The target is thiamine-monophosphate kinase from Pseudomonadota.

Target sequence: MLLDGDNYKVTAFVPAAYSVKLADRAWEVRAAQRLRKQVFCDEQNLFVETDRDAIDAIAIPIVAMSWNAGMAEQVVGTVRIHAECDGLWRGSRLAVARGYRRMAGLGRELIRVAVGSAHARGCTRFIATVQMANVAFFELLHWQTLEPISVCGMPHALMEADLAYYPPCAPGECAVIAPRRAAA

Starting minibinder: NELEIIEKLASEDPEKAAELLKQYIDKNSDKSKEEITDEVLDVFEGQGDGPDEPIGILLKVFKEYLEEKQ

Here is the predicted structure of the unmutated complex.
């Protein structure tokens, strides 16, 4: 390549777009599980070997997908939702890959799709257990604290989303997110 | 952008970052609470698992100060 001139220099430019959708392929579910392990086991030490549990058998996984020109799709974020009883739904395992956490509002869109998807499925109350450092973020997204709770010795809050701010997602809805532009 | 400067300062000088954030809110008092919240979240974007501790502290300051201005 260097001998052929500069016209074939491979630039590091990769146009990126993101989508947030229900996981609909088996590899997306597996990639989401690997991402959860990286975040909850390796980075946060909330779990030792795996963060998988019995809820995974009944939960609906949601994924954030990164798209790069000429490269395979990547799962770069995830959350799961499940119904607990009539109208009560819970979200859990919200995770975004380290390199993608400040780029495109993926956490907010994962939350919106999670609550909106449950809402479309008959949810009347949506709750989550939120790490204490994240409570203000969720409050700004129209969640309220119900009570303090401890998970693995770490402080959390049980929180509930205000469904008035989370309309039901359209059937087959897929959020497409442009990456954050660098400051001009 | 002022918010990006404040965000980068969060871990190095959290008290100064909080002071600058309050000044930013005051300078933008003509924006709705929804508008300024969207701007702040676009820059102070937490992770899917939430913001790191310095950013979480700034978001708490932001929320409390915005409530005081009502």
């Amino acid at each position: 390549m260097l001998l052929d001139g500069d016209n074939y220099k491979v630039t590091a430019f990769v146009p990126a777009a993101y989508s947030v959708k229900l996981a609909d392929r088996a590899w997306e579910v597996r990639a989401a599980q690997r991402l959860r392990k990286q975040v909850f086991c390796d980075e946060q030490n909330l779990f030792v070997e795996t963060d998988r549990d019995a809820i995974d058998a009944i939960a609906i996984p949601i994924v954030a997908m990164s798209w790069n020109a000429g490269m395979a799709e990547q799962v770069v974020g995830t959350v799961r939702i499940h119904a607990e009883c009539d109208g009560l739904w819970r979200g859990s395992r919200l995770a975004v890959a380290r390199g993608y956490r400040r780029m495109a509002g993926l956490g907010r869109e994962l939350i919106r799709v999670a609550v909106g998807s449950a809402h479309a499925r008959g949810c009347t109350r949506f709750i989550a257990t939120v790490q204490m450092a994240n409570v203000a973020f969720f409050e700004l997204l129209h969640w309220q604290t119900l009570e303090p709770i401890s998970v693995c010795g770490m402080p959390h809050a049980l929180m509930e989303a205000d469904l008035a701010y989370y309309p039901p997602c359209a059937p087959g809805e897929c959020a497409v997110i442009a990456p954050r532009r660098a400051a001009a | 952008n002022e918010l990006e400067i404040i965000e980068k300062l969060a871990s190095e000088d959290p008290e100064k970052a909080a002071e600058l954030l309050k000044q930013y809110i005051d300078k933008n008092s003509d924006k709705s609470k929804e508008e300024i919240t969207d701007e702040v979240l676009d820059v102070f974007e937490g992770q899917g698992d939430g913001p790191d501790e310095p950013i979480g502290i700034l978001l708490k300051v932001f929320k409390e100060y915005l409530e005081e201005k009502q």

All structures and binding outcomes here are computational predictions, and none has been measured.

## Variant 1

Per the model, Q23→E/G46→N/Q47→P probably boosts affinity, and this becomes the best design so far. In the binder's loop, Q47 rested on target R101. P47 packs against L94, V96, G107 and F137 and hydrogen-bonds to R101 through its backbone, so its rigid, nonpolar ring may suit this greasy patch. N46 bonds to the target's A133 backbone, while position 23 stays outside the interface.

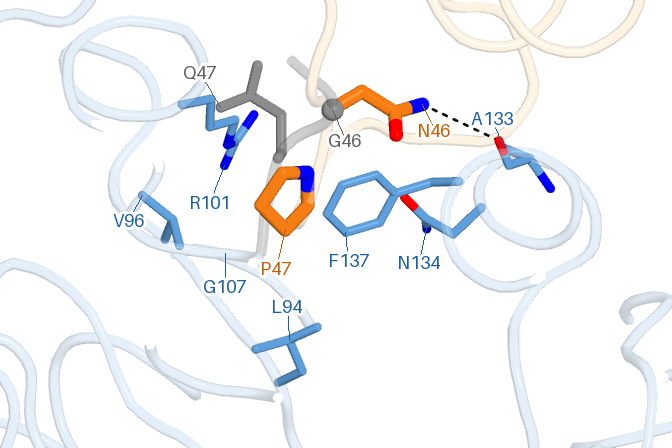
Q47→P and G46→N near target L94, V96, R101, A133 and F137, with old side chains gray, new ones orange and target residues blue. These views use one predicted model apiece and draw its polar contacts as dashes; the description keeps to bonds found in a majority of the models.

## Variant 2

With D49→N/I55→L, predicted affinity is similar, and the best design so far stands. Neutral N49 gives up the aspartate's salt bridges to target R101 and R102, merely packing on R101, and L55 loses the isoleucine's contact with R102. Either those contacts matter little, or a new backbone hydrogen bond from binder G48 to target V96 compensates.

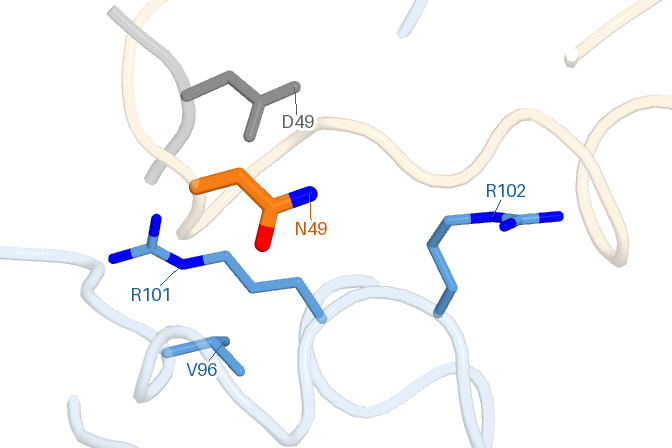
D49→N beside target V96, R101 and R102.

## Variant 3

Introducing D49→G/E64→D raises predicted affinity, and both substitutions are kept. The same salt bridges disappear, and binder G48 again bonds to target V96. Position 64 makes no lasting target contact, so one plausible reading is that a flexible glycine helps the loop settle.

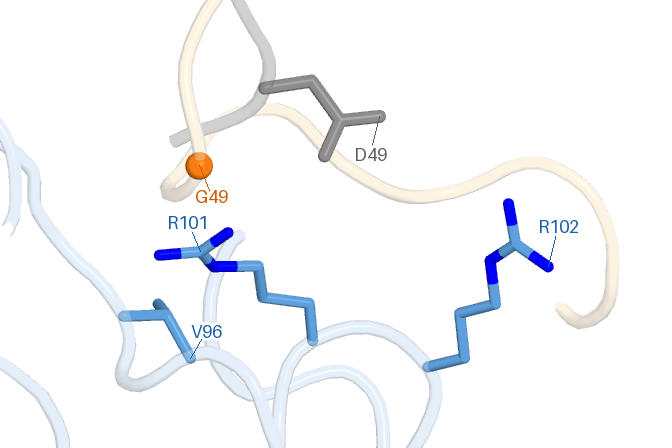
D49→G beside target V96, R101 and R102.

## Variant 4

The binder with E53→G/F62→K is expected to be much weaker, and the model cannot place it reliably. Both positions lie in helix 4, where E53 only grazed target A133 and F62 packed on L140. Lysine is a poor match for a leucine surface, and glycine may loosen the helix.

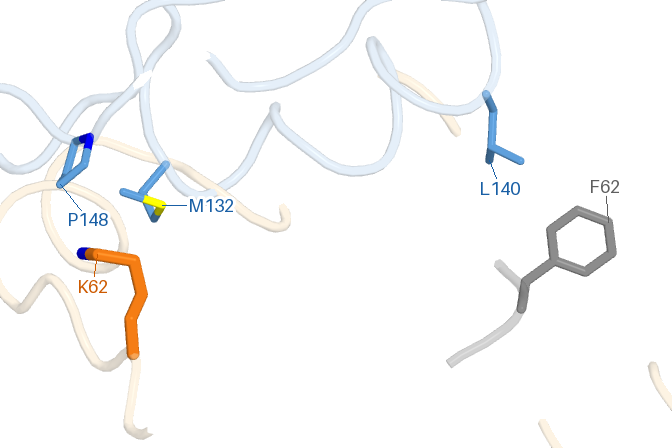
F62→K near target M132, L140 and P148, with the variant overlaid on the earlier design's pose.

## Variant 5

Relative to the best design so far, P47→H/G48→N/F62→L makes a far poorer predicted binder. H47 loses the proline's packing on target L94 and F137, and N48 loses the backbone bond to V96. L62 still meets L140, which points toward the loop as the problem, although binder K63 also loses its salt bridge to target E139.

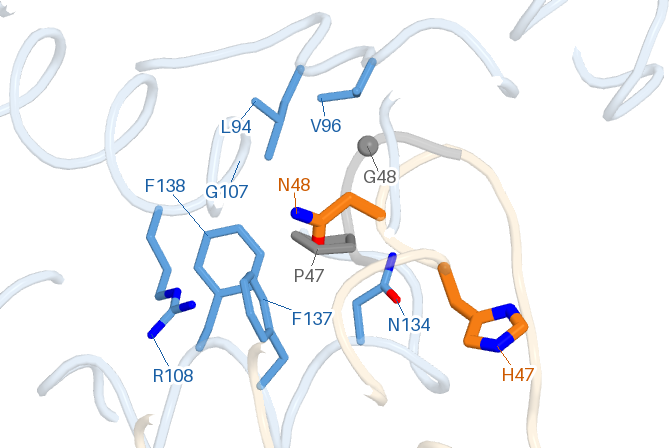
G48→N and P47→H near target L94, V96, N134 and F137.

## Variant 6

The T37→L/L41→Y/E45→H combination sharply reduces computed affinity and leaves the binding geometry uncertain. In helix 3, T37 packed on target L140, and L41 on R108 and F137. The loop's E45 formed a salt bridge with R108 and bonded to the G107 and R108 backbone. Tyrosine may crowd the site, and histidine lacks the negative charge.

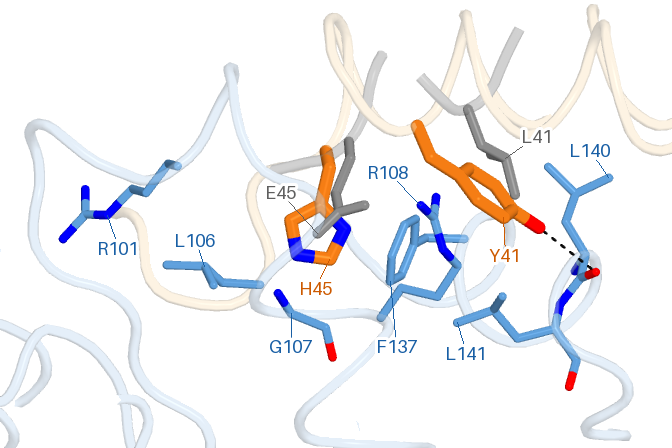
E45→H and L41→Y near target G107, R108, F137 and L140.

## Variant 7

Per the model, E45→H/P47→A/D52→A probably lowers affinity. H45 shifts toward target R101, M103 and A104, bonding to the M103 and G105 backbone but forfeiting the R108 salt bridge. The smaller A47 keeps F137 and loses L94. Position 52 is peripheral before and after, so the other two are likelier causes.

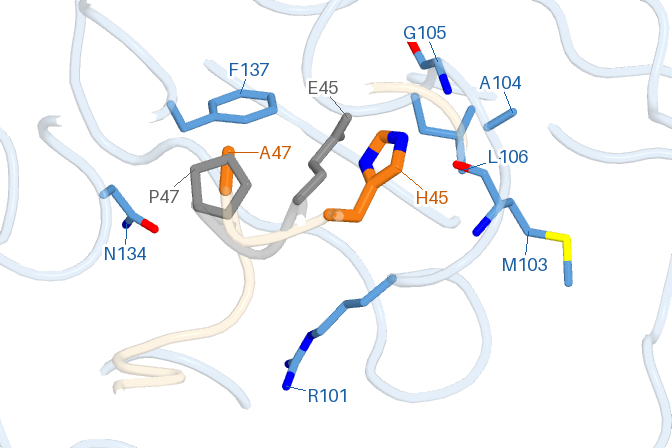
E45→H and P47→A near target R101, M103, G105 and F137.

## Variant 8

With D52→E/E53→F/F62→G, predicted affinity is far lower. E52 gains a salt bridge to target R102 and F53 packs on A133, but G62 no longer reaches L140, and binder E45 loses its bridge to R108. Removing a large hydrophobic side chain and putting glycine in a helix may outweigh the additions.

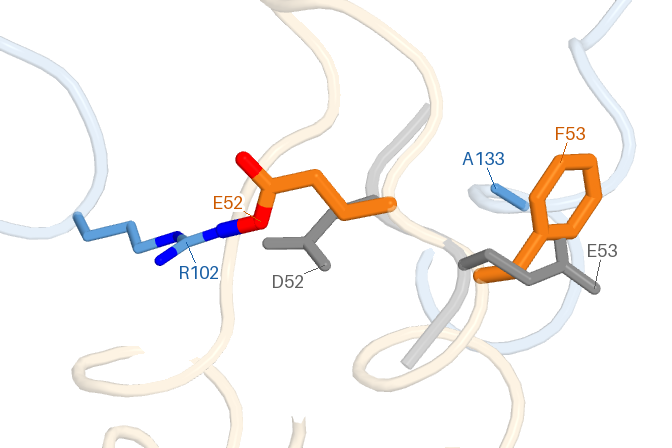
D52→E and E53→F beside target R102 and A133.

## Variant 9

Introducing G48→W/P51→W lowers expected affinity. W48 packs on target V96 in place of the glycine's backbone hydrogen bond, and W51 only brushes Q131, where proline had packed. Large rings seem to fit this stretch of loop poorly.

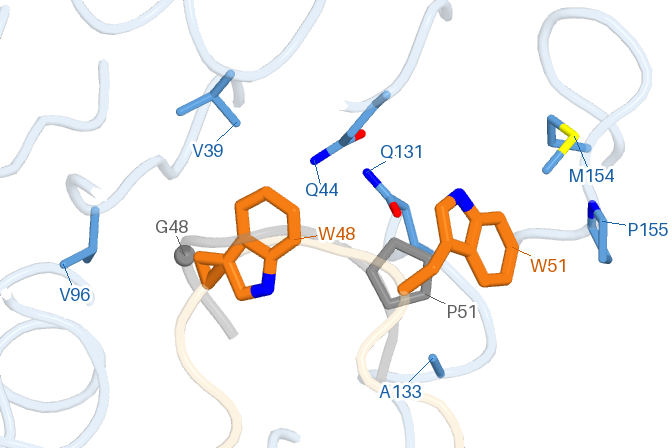
G48→W and P51→W near target Q44, V96 and Q131.

## Variant 10

The binder with L41→R/E45→Q/N46→A is predicted to be much weaker, with no dependable placement on the target. Arginine puts a positive charge where L41 lay against target R108 and F137, while glutamine removes the negative charge that paired with R108. Repulsion is plausible. N46 had only skimmed R101.

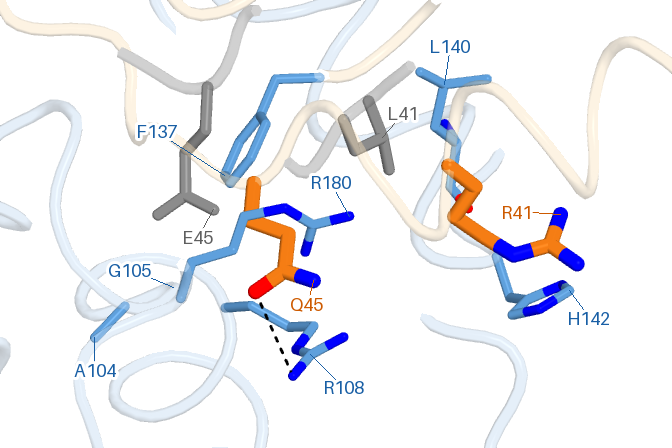
E45→Q and L41→R near target G105, R108, F137 and L140.

## Variant 11

Relative to the best design so far, T37→I/G50→E/P54→A makes a far better predicted binder, and all three are carried forward. I37 offers target L140 a more hydrophobic partner than threonine. Where G50 grazed Q44, E50 packs on target E43 and Q44 and bonds to E43 through its backbone, despite their like charges. A54 makes no steady contact, though replacing proline may help helix 4.

The interface also rearranges: binder E45 moves its salt bridge from target R108 to R102, and binder D38 gains a backbone bond to R108. No substitution can be credited alone.

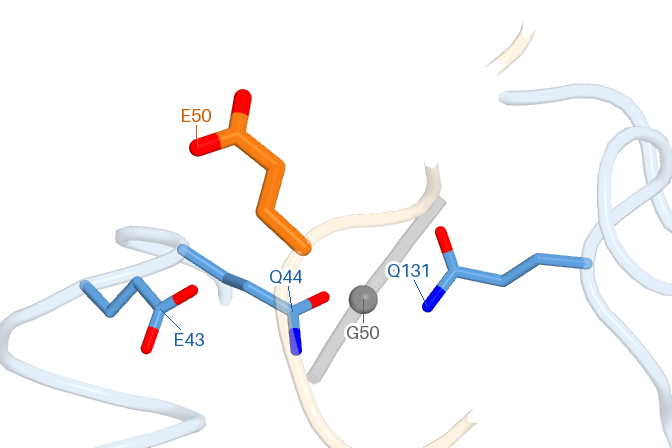
G50→E beside target E43, Q44 and Q131.

## Variant 12

The I25→V/N46→E/E50→Y combination reduces predicted affinity. In the best design so far, N46 hydrogen-bonds to the backbone of target R101, G107 and R108. E46 trades these for a bond to L106, suggesting that the shorter amide fits better. Y50 keeps Q44 but loses E43, and position 25 remains away from the target.

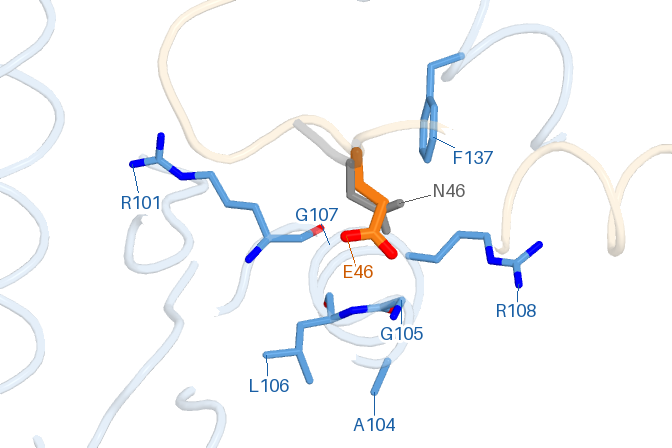
N46→E near target R101, L106, G107, R108 and F137.

## Variant 13

Per the model, E7→Y/P47→H/K69→Q probably lowers affinity. In helix 1, Y7 replaces a salt bridge to target R102 with a hydrogen bond. Binder E45 also loses its bridge to R102, though E4 gains one. H47 touches G107 and F137 but misses N134 and F138, which proline covered. Position 69 has no stable contact.

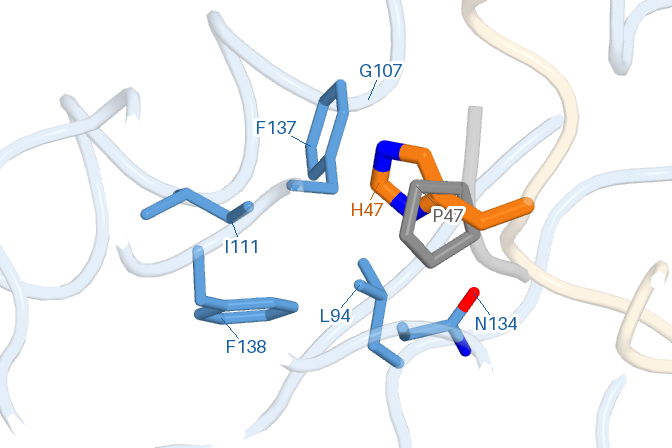
P47→H near target G107, N134, F137 and F138.

## Variant 14

With P47→H/G48→N/G49→D, computed affinity is far lower. N48 bonds to target L94, Q131 and N134, and D49 adds packing, a bond to V96 and a salt bridge to R101. However, H47 abandons F137 and F138, and the backbone bond between position 48 and V96 disappears. The loop's shape appears to matter more than added polar contacts.

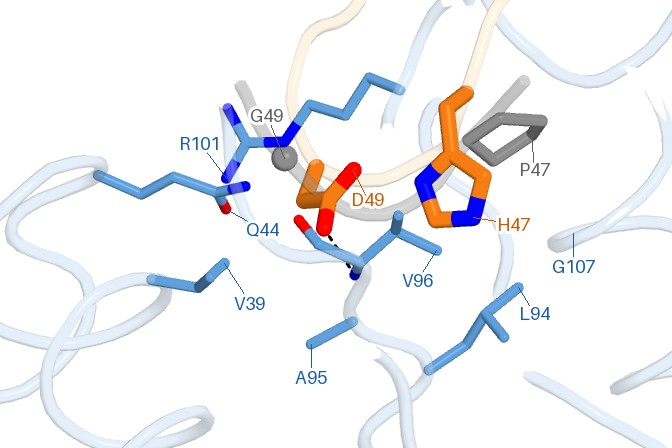
G49→D and P47→H near target Q44, L94, V96 and R101.

## Variant 15

Introducing G48→A/E50→Q/D52→E greatly lowers predicted affinity. A48 keeps the bond to target V96 and packs on A95 and V96, while Q50 loses E43. E52 bridges to R102 as binder E45 lets go of it, and binder N46 loses its bond to R101. These modest shifts do not readily explain so large a drop.

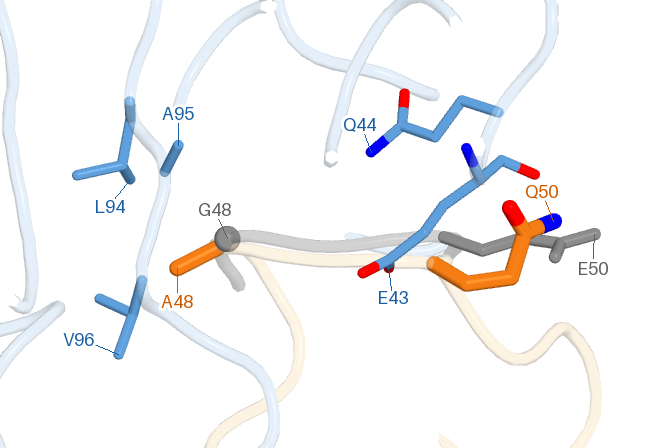
G48→A and E50→Q near target E43, Q44, A95 and V96.

## What the predictions favor

The best design overall is variant 11, which carries Q23→E/T37→I/G46→N/Q47→P/D49→G/G50→E/P54→A/E64→D. It has a confidently modelled interface and is predicted to bind far better than the start.

Final sequence: NELEIIEKLASEDPEKAAELLKEYIDKNSDKSKEEIIDEVLDVFENPGGEPDEAIGILLKVFKDYLEEKQ

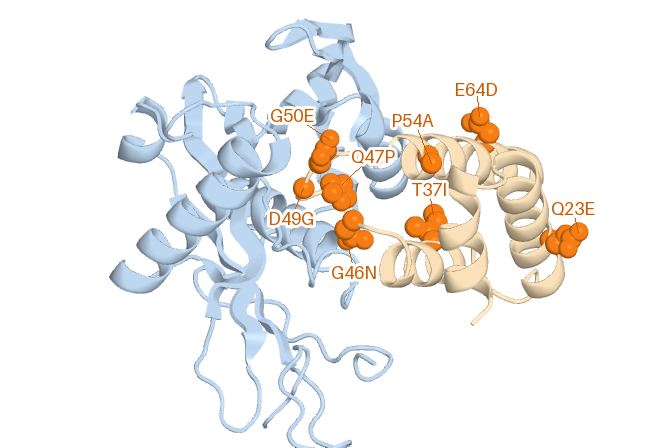
The final complex, with the target pale blue, the binder pale orange and side chains that differ from the start as orange spheres.

The predictions favor hydrophobic side chains at binder positions 37, 41, 59 and 62, covering the target's patch of F137, L140 and L141. Around it they favor complementary charges: binder E7 and E45 for target R102, D38 and D42 for R108, and K63 for E139.

In the binder's loop, they favor a short amide at 46 for the target's G107 and R108 backbone, and proline at 47 against N134, F137 and F138. Glycines at 48 and 49 bring the backbone to target V96 and Q44, and E50 lies along E43 and Q44.

Every variant replacing L41, E45, P47, G48 or F62 is predicted to bind worse, although each changes several positions together. The results argue against charge in the hydrophobic patch, bulky rings in the loop, and adding salt bridges at the expense of the loop's fit.